A tryptophan on one of the helices of precorrin-2 dehydrogenase, an enzyme from Enterobacteriaceae, is the landmark of the site we study here. The binder is a nanobody of 113 residues.

The target sequence: MDHLPIFCQLRDRDCLIVGGGDVAERKARLLLDAGARLTVNALAFIPQFTAWADAGMLTLVEGPFDESLLDTCWLAIAATDDDALNQRVSEAAEARRIFCNVVDAPKAASFIMPSIIDRSPLMVAVSSGGTSPVLARLLREKTRITAAAASGPGSEIRRAVTRSGKTTVRHDG

The starting nanobody: DVQLQASGGGSVQAGGSLRLSCVASQNLDDRYVMGWYRQVPGSQRERVALILVRATNYAGSVEGRFTISRDNAKNSIYLQMNNLKPEDSAVYYCRAFSDGDYWGQGTQVTVSS

Computed backbone of the complex, before any changes:
Amino acid sequence: MDHLPIFCQLRDRDCLIVGGGDVAERKARLLLDAGARLTVNALAFIPQFTAWADAGMLTLVEGPFDESLLDTCWLAIAATDDDALNQRVSEAAEARRIFCNVVDAPKAASFIMPSIIDRSPLMVAVSSGGTSPVLARLLREKTRITAAAASGPGSEIRRAVTRSGKTTVRHDG
Amino acid sequence: DVQLQASGGGSVQAGGSLRLSCVASQNLDDRYVMGWYRQVPGSQRERVALILVRATNYAGSVEGRFTISRDNAKNSIYLQMNNLKPEDSAVYYCRAFSDGDYWGQGTQVTVSS
Repeated sequence: MDHLPIFCQLRDRDCLIVGGGDVAERKARLLLDAGARLTVNALAFIPQFTAWADAGMLTLVEGPFDESLLDTCWLAIAATDDDALNQRVSEAAEARRIFCNVVDAPKAASFIMPSIIDRSPLMVAVSSGGTSPVLARLLREKTRITAAAASGPGSEIRRAVTRSGKTTVRHDG
Repeated sequence: DVQLQASGGGSVQAGGSLRLSCVASQNLDDRYVMGWYRQVPGSQRERVALILVRATNYAGSVEGRFTISRDNAKNSIYLQMNNLKPEDSAVYYCRAFSDGDYWGQGTQVTVSS
């Protein structure tokens, strides 16, 4: 296992994204949904970032990468089209013991982003270790179909959990 | 074209509670921020509470007293307003925005001492 899968609690925790384009926007949605206190640092921002900042959902820092923004962060994401910049972000995060994702460069990253199936309260994350995004999407699609089928009558997942986790919760007296 | 319908306003004494509802005419995808703004006559609309899927953002004056929630099955958001104060009196508007920007008609909230 090259990567340990975990579910992180990010509510009200500082996180940084470096990048202001479409890729950065997709990552920002995930962090905002997780409740992170998000800062986005970039030379320029697509309009969605301006709308979110005006709504108070996040903070924008316009300018070159300012590594001092990492000083309070729990996670960082390097999401620019400049590989050298992304590497600098990852190195600055590493120096601070902050997990950092680098978009499209999993070997430069200290964590990877999975494909997510959110069926609250059930959540499934699927990854092939960052080596095949297409494969991860295909497995996510099969898992989504299986989970939907398992929710039906006589679901194998439901039966398995009942037998293994709660075998004869038979405290009936 | 998306229409938003707000309801649930009314009059209540200070310390009371109200629950606002906003129904969208169609399902909005998970890029849309939805939420509530309020306006007192003569002032600009101010943000009250916003939700993106499950991520929330509250104005400081309502944090801890108001709770926003979203029910995608009903294309709806809700604002539970507890421990209401006279300064919460306003017209409350729901909004949904991403690449589009939609506003509902307001619902009046009046909190008397």

All structures and outcomes here are computed, and none has been checked by experiment. Numbering is sequential along each chain and follows no antibody scheme. The chains share several numbers, so watch whose residue is meant. Swaps are always in the binder.

At the start, the binder's CDR1 meets target R29, with D30 forming a salt bridge and R31 lying alongside despite its like charge. In CDR2, L50 rests against target A55 and M57, V53 and A55 lean on target D33, and R54 forms salt bridges with target D33 and D118. In CDR3, F97 covers target A51 and A55, while S98 hydrogen-bonds to target Q48. Framework R47 hydrogen-bonds to the backbone of target A55.

The first candidate combines V53L and G100D. Against the starting design, it is predicted to be a better binder. Valine 53 touches only target D33, whereas the longer leucine also reaches target R29, whose side chain offers a stretch of hydrocarbon to lie against. Position 100 has no lasting contact either way, and binder S98 loses its hydrogen bond to target Q48. The added reach is a plausible cause, though the swaps are not tested separately. Both carry forward.

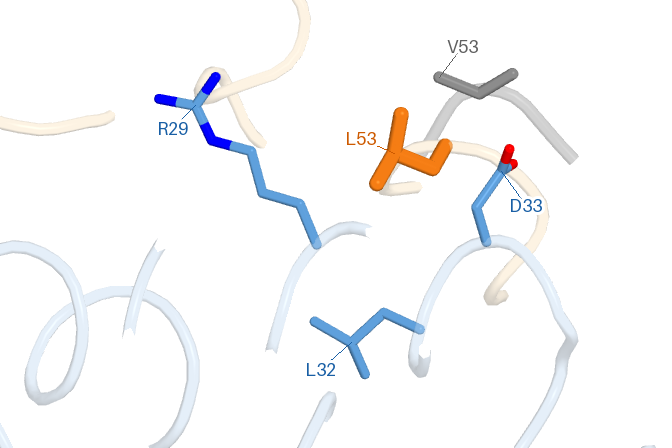
V53L beside target R29, L32 and D33, with the old side chain gray, the new one orange and target residues blue. Throughout, dashed lines are the polar contacts of just the one model drawn; the discussion ignores those that don't recur across predictions.

If D99E is introduced, the predicted verdict is about the same binding. This CDR3 aspartate only grazes target P47 and Q48, and glutamate grazes P47 alone. Binder R54 and N57 gain hydrogen bonds involving backbone atoms, with no clear net benefit. Keeping the charge at such a marginal position seems to matter little, and D99 stays.

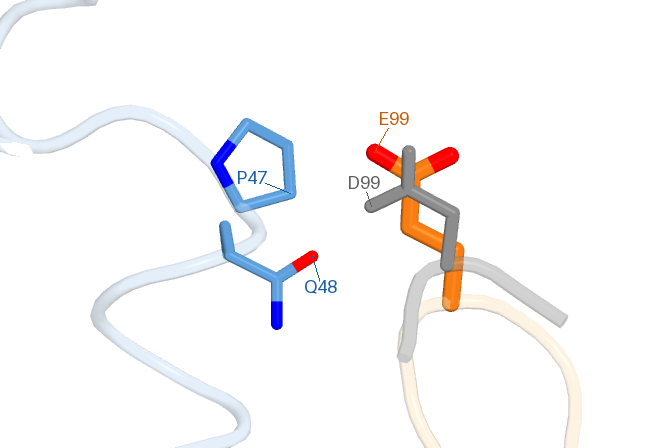
D99E with target P47 and Q48.

Now L52G with F97Y, versus the best design so far: the variant is expected to bind far more weakly. Binder L52 normally rests on target W52 and M57, and F97 on target A51 and A55. The variant cannot be placed reliably, so its contacts are unknown. Glycine removes a hydrophobic side chain and tyrosine brings a hydroxyl toward a nonpolar surface. Either could be costly, and neither is kept.

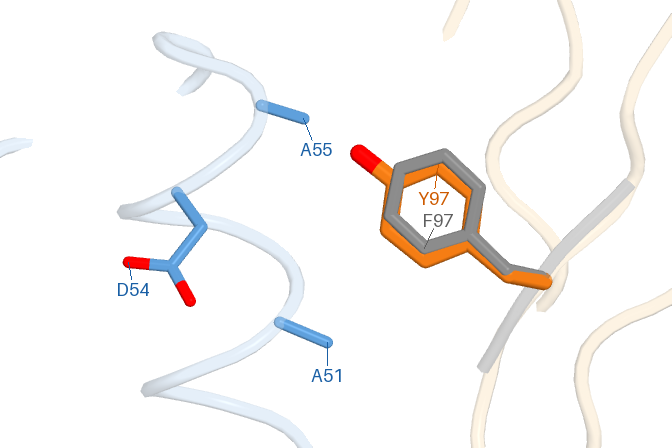
F97Y overlaid on the earlier design's pose, with target A51, D54 and A55.

For L52P with S98E, the model gives severely impaired binding, again without a trustworthy arrangement of the two chains. Proline restricts the backbone and lacks leucine's reach toward target W52 and M57. Glutamate puts a long, charged group where serine just brushes target Q48 and A51. We cannot divide the blame, and both are dropped.

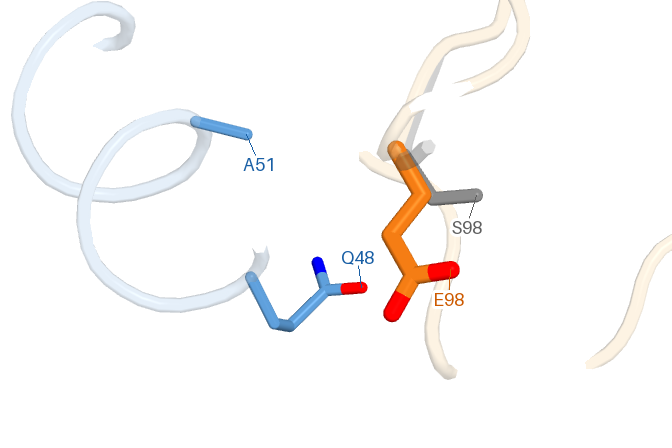
S98E overlaid on the earlier design's pose, with target Q48 and A51.

On the next prediction, L52R alone would make binding far weaker. No dependable pose emerges, but this time a single swap is responsible. We can infer that the hydrophobic patch of target W52 and M57 is a poor home for a charge, particularly a positive one with target R29 nearby. Leucine stays.

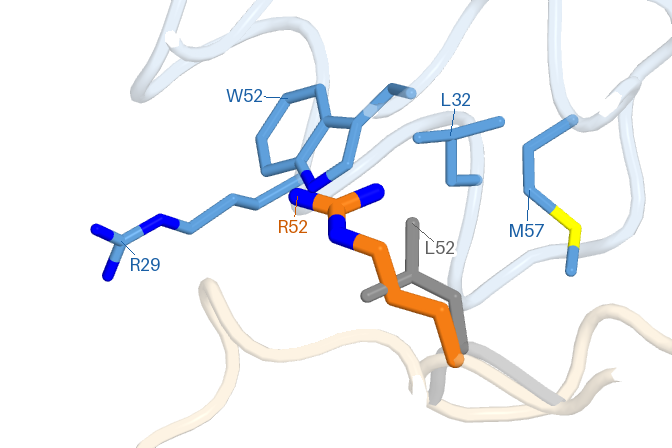
L52R overlaid on the earlier design's pose, with target R29, L32, W52 and M57.

Against the best design so far, L52I with F97V is predicted to leave a poorer binder. Isoleucine preserves the contacts with target W52 and M57, but valine no longer holds target A51 and A55 as phenylalanine does. New contacts from binder V33, R54 and N57 do not compensate. The shortened side chain at 97 is the likelier cause, although isoleucine's different branching may contribute. The pair is set aside.

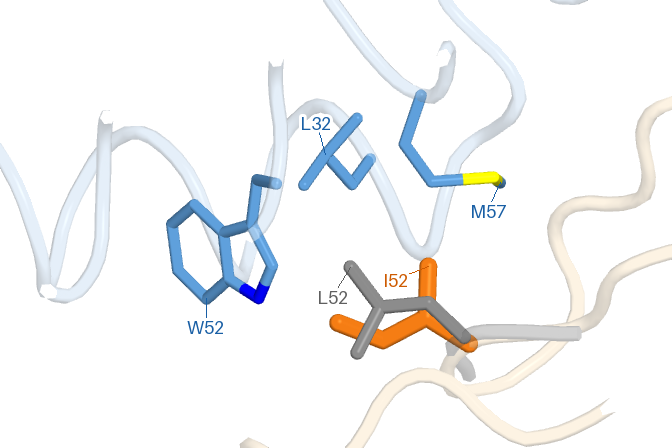
L52I with target L32, W52 and M57.

If M34R and S98G are introduced, the computed verdict is improvement. Position 34 in CDR1 has no stable target contact before or after, and glycine gives up serine's faint touch on target Q48 and A51. The gains appear elsewhere, as binder R31 settles against target W52 and L50 against target M57. The loops may be seating differently, but the swapped residues' own contacts do not explain the result. Both swaps join the best design so far.

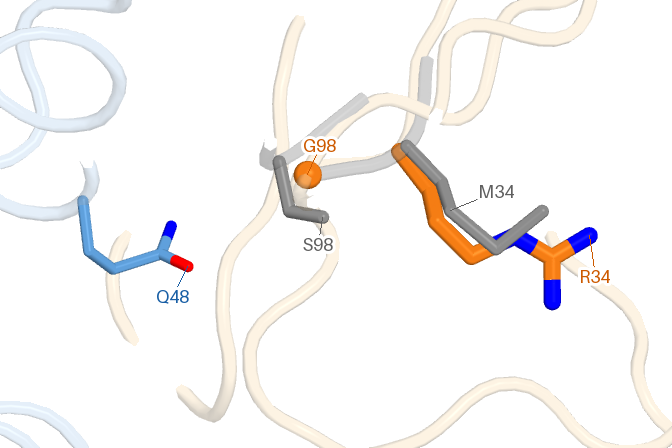
S98G and M34R, with target Q48.

Take D99Y versus the best design so far: the variant is predicted to bind more weakly. Tyrosine, like aspartate, only skims target Q48, so the ring finds no real surface to cover. Elsewhere, binder F97 gains contact with target A51, but L50 leaves target M57 and R31 comes close to the like charge of target R29. The harm may be indirect, and D99 is retained.

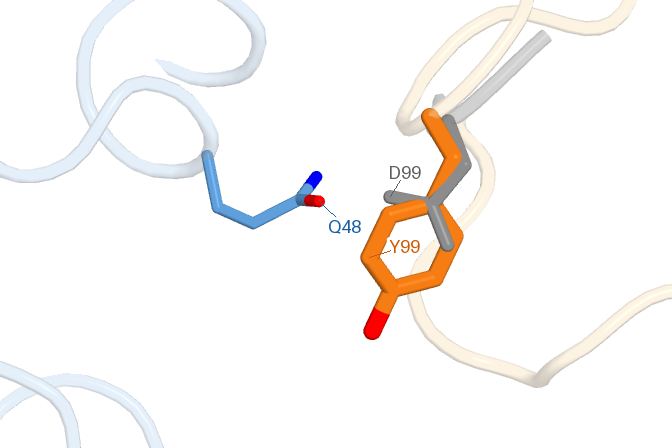
D99Y with target Q48.

The model's answer for L50F is improved binding. Leucine touches target A55 and M57, while phenylalanine touches only A55. Around it, binder V33 gains target W52 as R31 stops resting against that ring, and R47 hydrogen-bonds to the backbone of target D54 and A55. A flat ring suits the exposed surface of an alanine, and it may position the framework to reach those backbone groups. F50 carries forward.

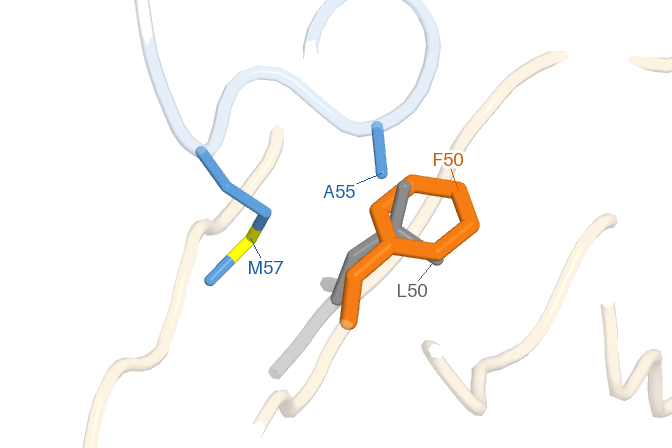
L50F with target A55 and M57.

On this prediction, L53G with D99E would make binding much weaker. Glycine loses leucine's contact with target R29 and hardly reaches D33. Glutamate loses the backbone hydrogen bond that D99 now makes to target Q48. CDR1 suffers too, as D30 and R31 let go of target R29 and R31 loses its backbone bond to Q48. Since D99E was neutral earlier, suspicion falls on the missing leucine, though that test used a different background. Neither swap is kept.

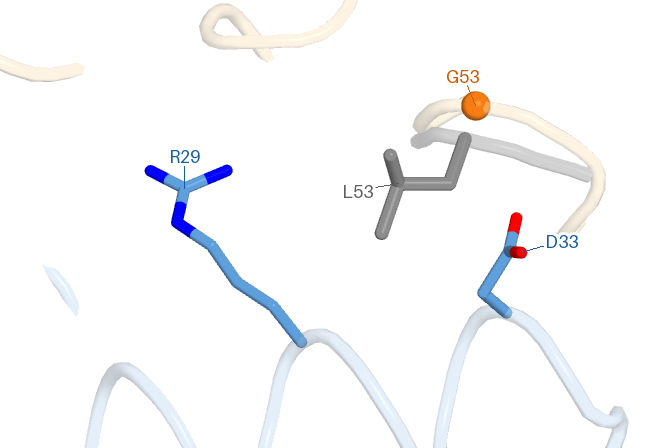
L53G with target R29 and D33.

Against the best design so far, V33I is predicted to leave a far poorer binder. This CDR1 valine sits against target W52, A55 and M57, and isoleucine trades M57 for A51. Binder R31 loses its backbone hydrogen bond to target W52, and R47 loses its bonds to the backbone of target D54 and A55. The space appears tight enough that one extra carbon pushes neighbouring groups out of register. Valine stays.

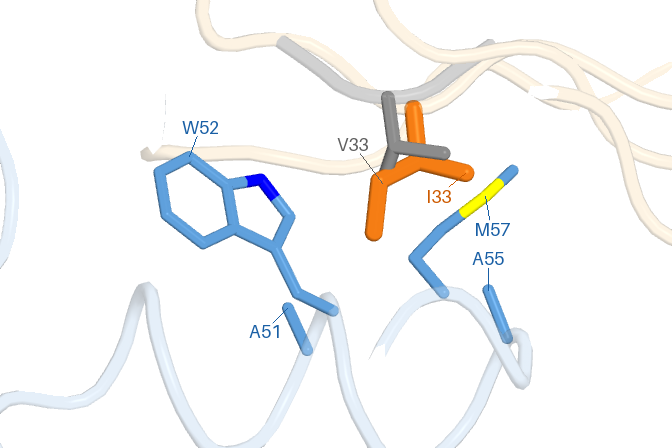
V33I with target A51, W52, A55 and M57.

If R31Q and R54Y are introduced, the expected verdict is severe impairment, and the complex cannot be modelled with confidence. Binder R31 lies along target E25, R29 and Q48, with backbone hydrogen bonds to Q48 and W52. Binder R54 pairs with target D33 and D118. Glutamine would relieve the like-charge approach to R29 but shorten the side chain, and tyrosine cannot form salt bridges. Losing those bridges is a reasonable, unisolated explanation. Both arginines remain.

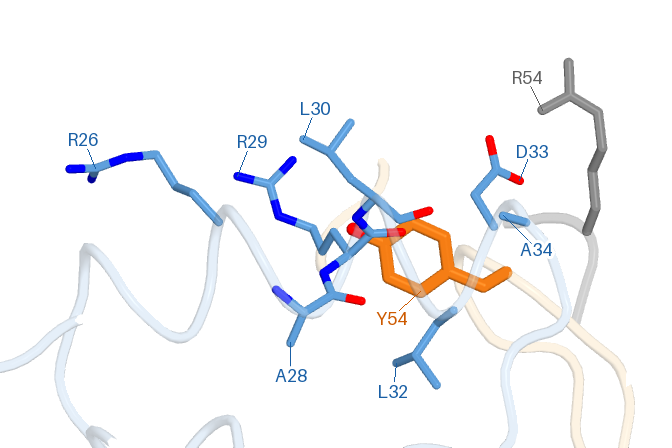
R54Y overlaid on the earlier design's pose, with target residues including R29, L32 and D33.

Next, L52W with D99N versus the best design so far: they are predicted to bind about equally. The new tryptophan keeps target W52 and M57 and extends to R29 and L32. However, binder L53 loses target R29, R31 loses its backbone bond to target W52, and asparagine 99 lacks aspartate's backbone bond to target Q48. Position 52 evidently has room for a large hydrophobic group, but gains and losses seem to cancel. The pair is not adopted.

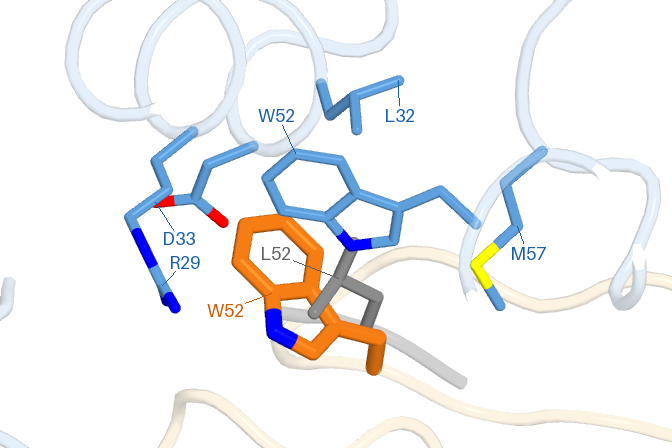
L52W with target R29, L32, D33, W52 and M57.

For V33A with F97I, the model reports improved binding. Alanine only lightly meets target W52, A55 and M57, where valine presses against them. Isoleucine keeps phenylalanine's contact with target A51 and adds D54. Binder R47 comes to rest on target A55, while N57 loses a hydrogen bond to the backbone of target G56. Less bulk may let the target helix sit more comfortably, though neither swap can claim the credit alone. Both carry forward.

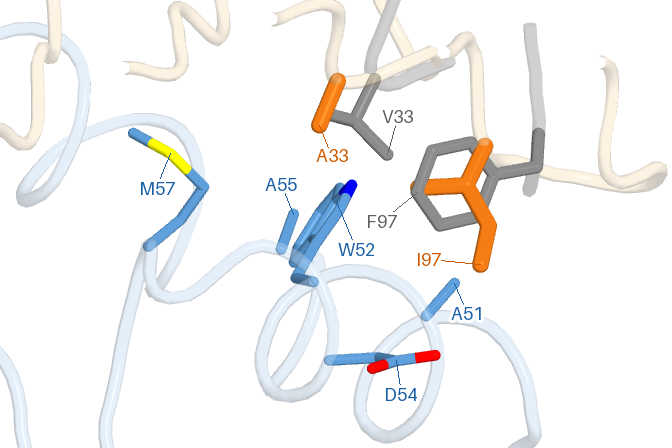
V33A and F97I with target A51, W52, D54, A55 and M57.

On this prediction, F50L with I97F would make binding far weaker. These reversions replace the ring on target A55 and the isoleucine on target A51 and D54, and no credible pose results. Notice that L50 and F97 worked together earlier, when position 33 was valine. The small A33 therefore seems to depend on its neighbours. F50 and I97 stay.

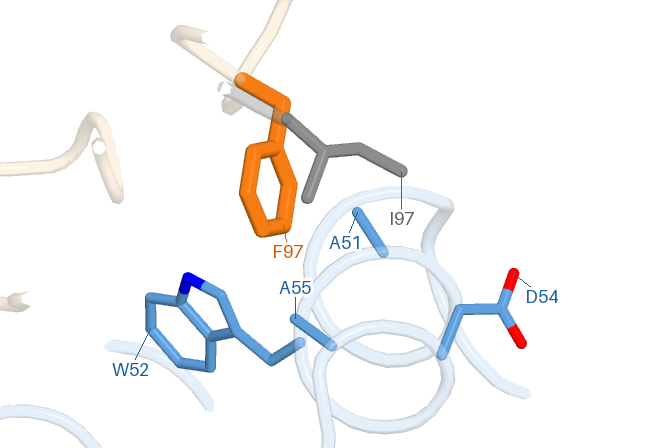
I97F overlaid on the earlier design's pose, with target A51, W52, D54 and A55.

Against the best design so far, A33I with F50L is predicted to give a poorer binder. Isoleucine turns alanine's light touch into firm contact with target W52 and M57, and leucine adds M57 to A55. Binder L53 and R54 also reach target L32. Yet R31 loses its backbone bond to target Q48, and R47 loses its hold on target D54 and A55. As with V33I, bulk at 33 accompanies lost hydrogen bonds, although F50L may share responsibility. Both are discarded.

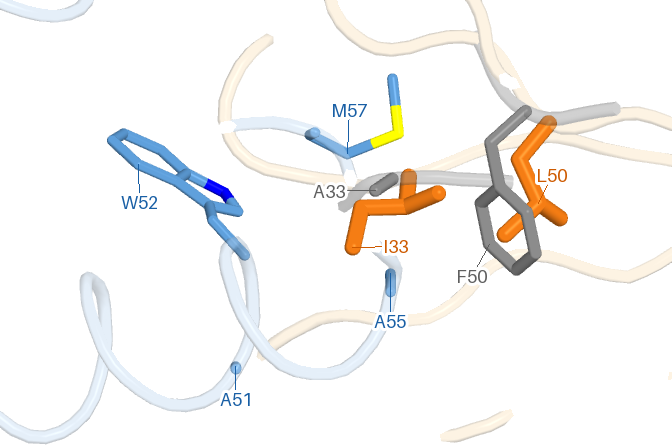
A33I and F50L with target A51, W52, A55 and M57.

If N57Y and G98E are introduced, the computed verdict is severe impairment, with no reliable placement of the binder. Binder N57 fits against the target's G56 and M57 loop, where a tyrosine may be too large. Glycine 98 passes close to target Q48 and A51, where glutamate may crowd the helix. Both candidates with E98 fare badly, but each has another swap, so its role is uncertain. Neither is kept.

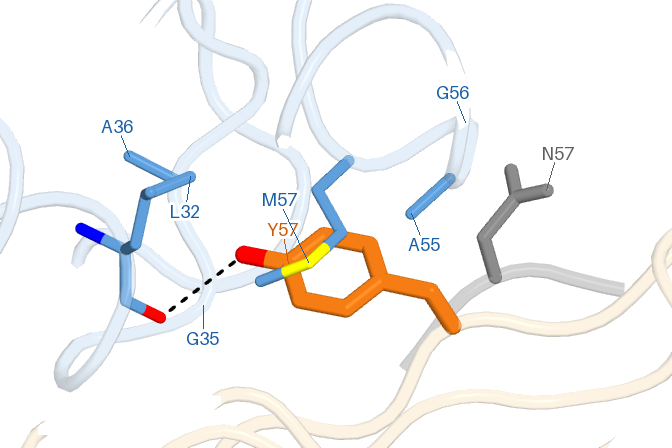
N57Y overlaid on the earlier design's pose, with target residues including A55, G56 and M57.

The best design overall is the one completed by V33A and F97I, which also carries M34R, L50F, V53L, S98G and G100D. Its modelled interface is confident, and it is predicted to bind far better than the start.

Its sequence: DVQLQASGGGSVQAGGSLRLSCVASQNLDDRYARGWYRQVPGSQRERVAFILLRATNYAGSVEGRFTISRDNAKNSIYLQMNNLKPEDSAVYYCRAIGDDDYWGQGTQVTVSS

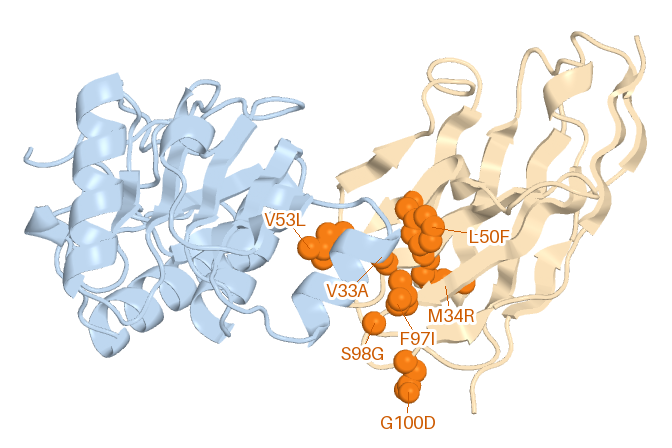
The whole final complex, with the target pale blue, the binder pale orange and side chains that differ from the start as orange spheres.

What, then, does this target want? The predictions favor fitted hydrophobic side chains at the centre: leucine at binder 52 on target W52 and M57, phenylalanine at 50 on target A55, isoleucine at 97 on target A51 and D54, and leucine at 53 across target R29 and D33. With F50 and I97 present, they favor a small residue at 33.

Around that centre they favor keeping the binder's arginines. R54 pairs with target D33 and D118, R95 pairs with target D54, R47 bonds to the backbone of target D54, and R31 lies along target R29 while making backbone bonds to Q48 and W52. Binder A55 and N57 complete the surface against target L32, G56 and M57.

The predictions argue most directly against arginine at 52, isoleucine at 33 and tyrosine at 99. From paired swaps, they also caution against glycine or proline at 52, glycine at 53, valine at 97, glutamate at 98, tyrosine at 57 and replacing R31 and R54 together. Above all, they favor choosing positions 33, 50 and 97 as a group, since added hydrophobic contact there can come at the cost of the surrounding hydrogen bonds.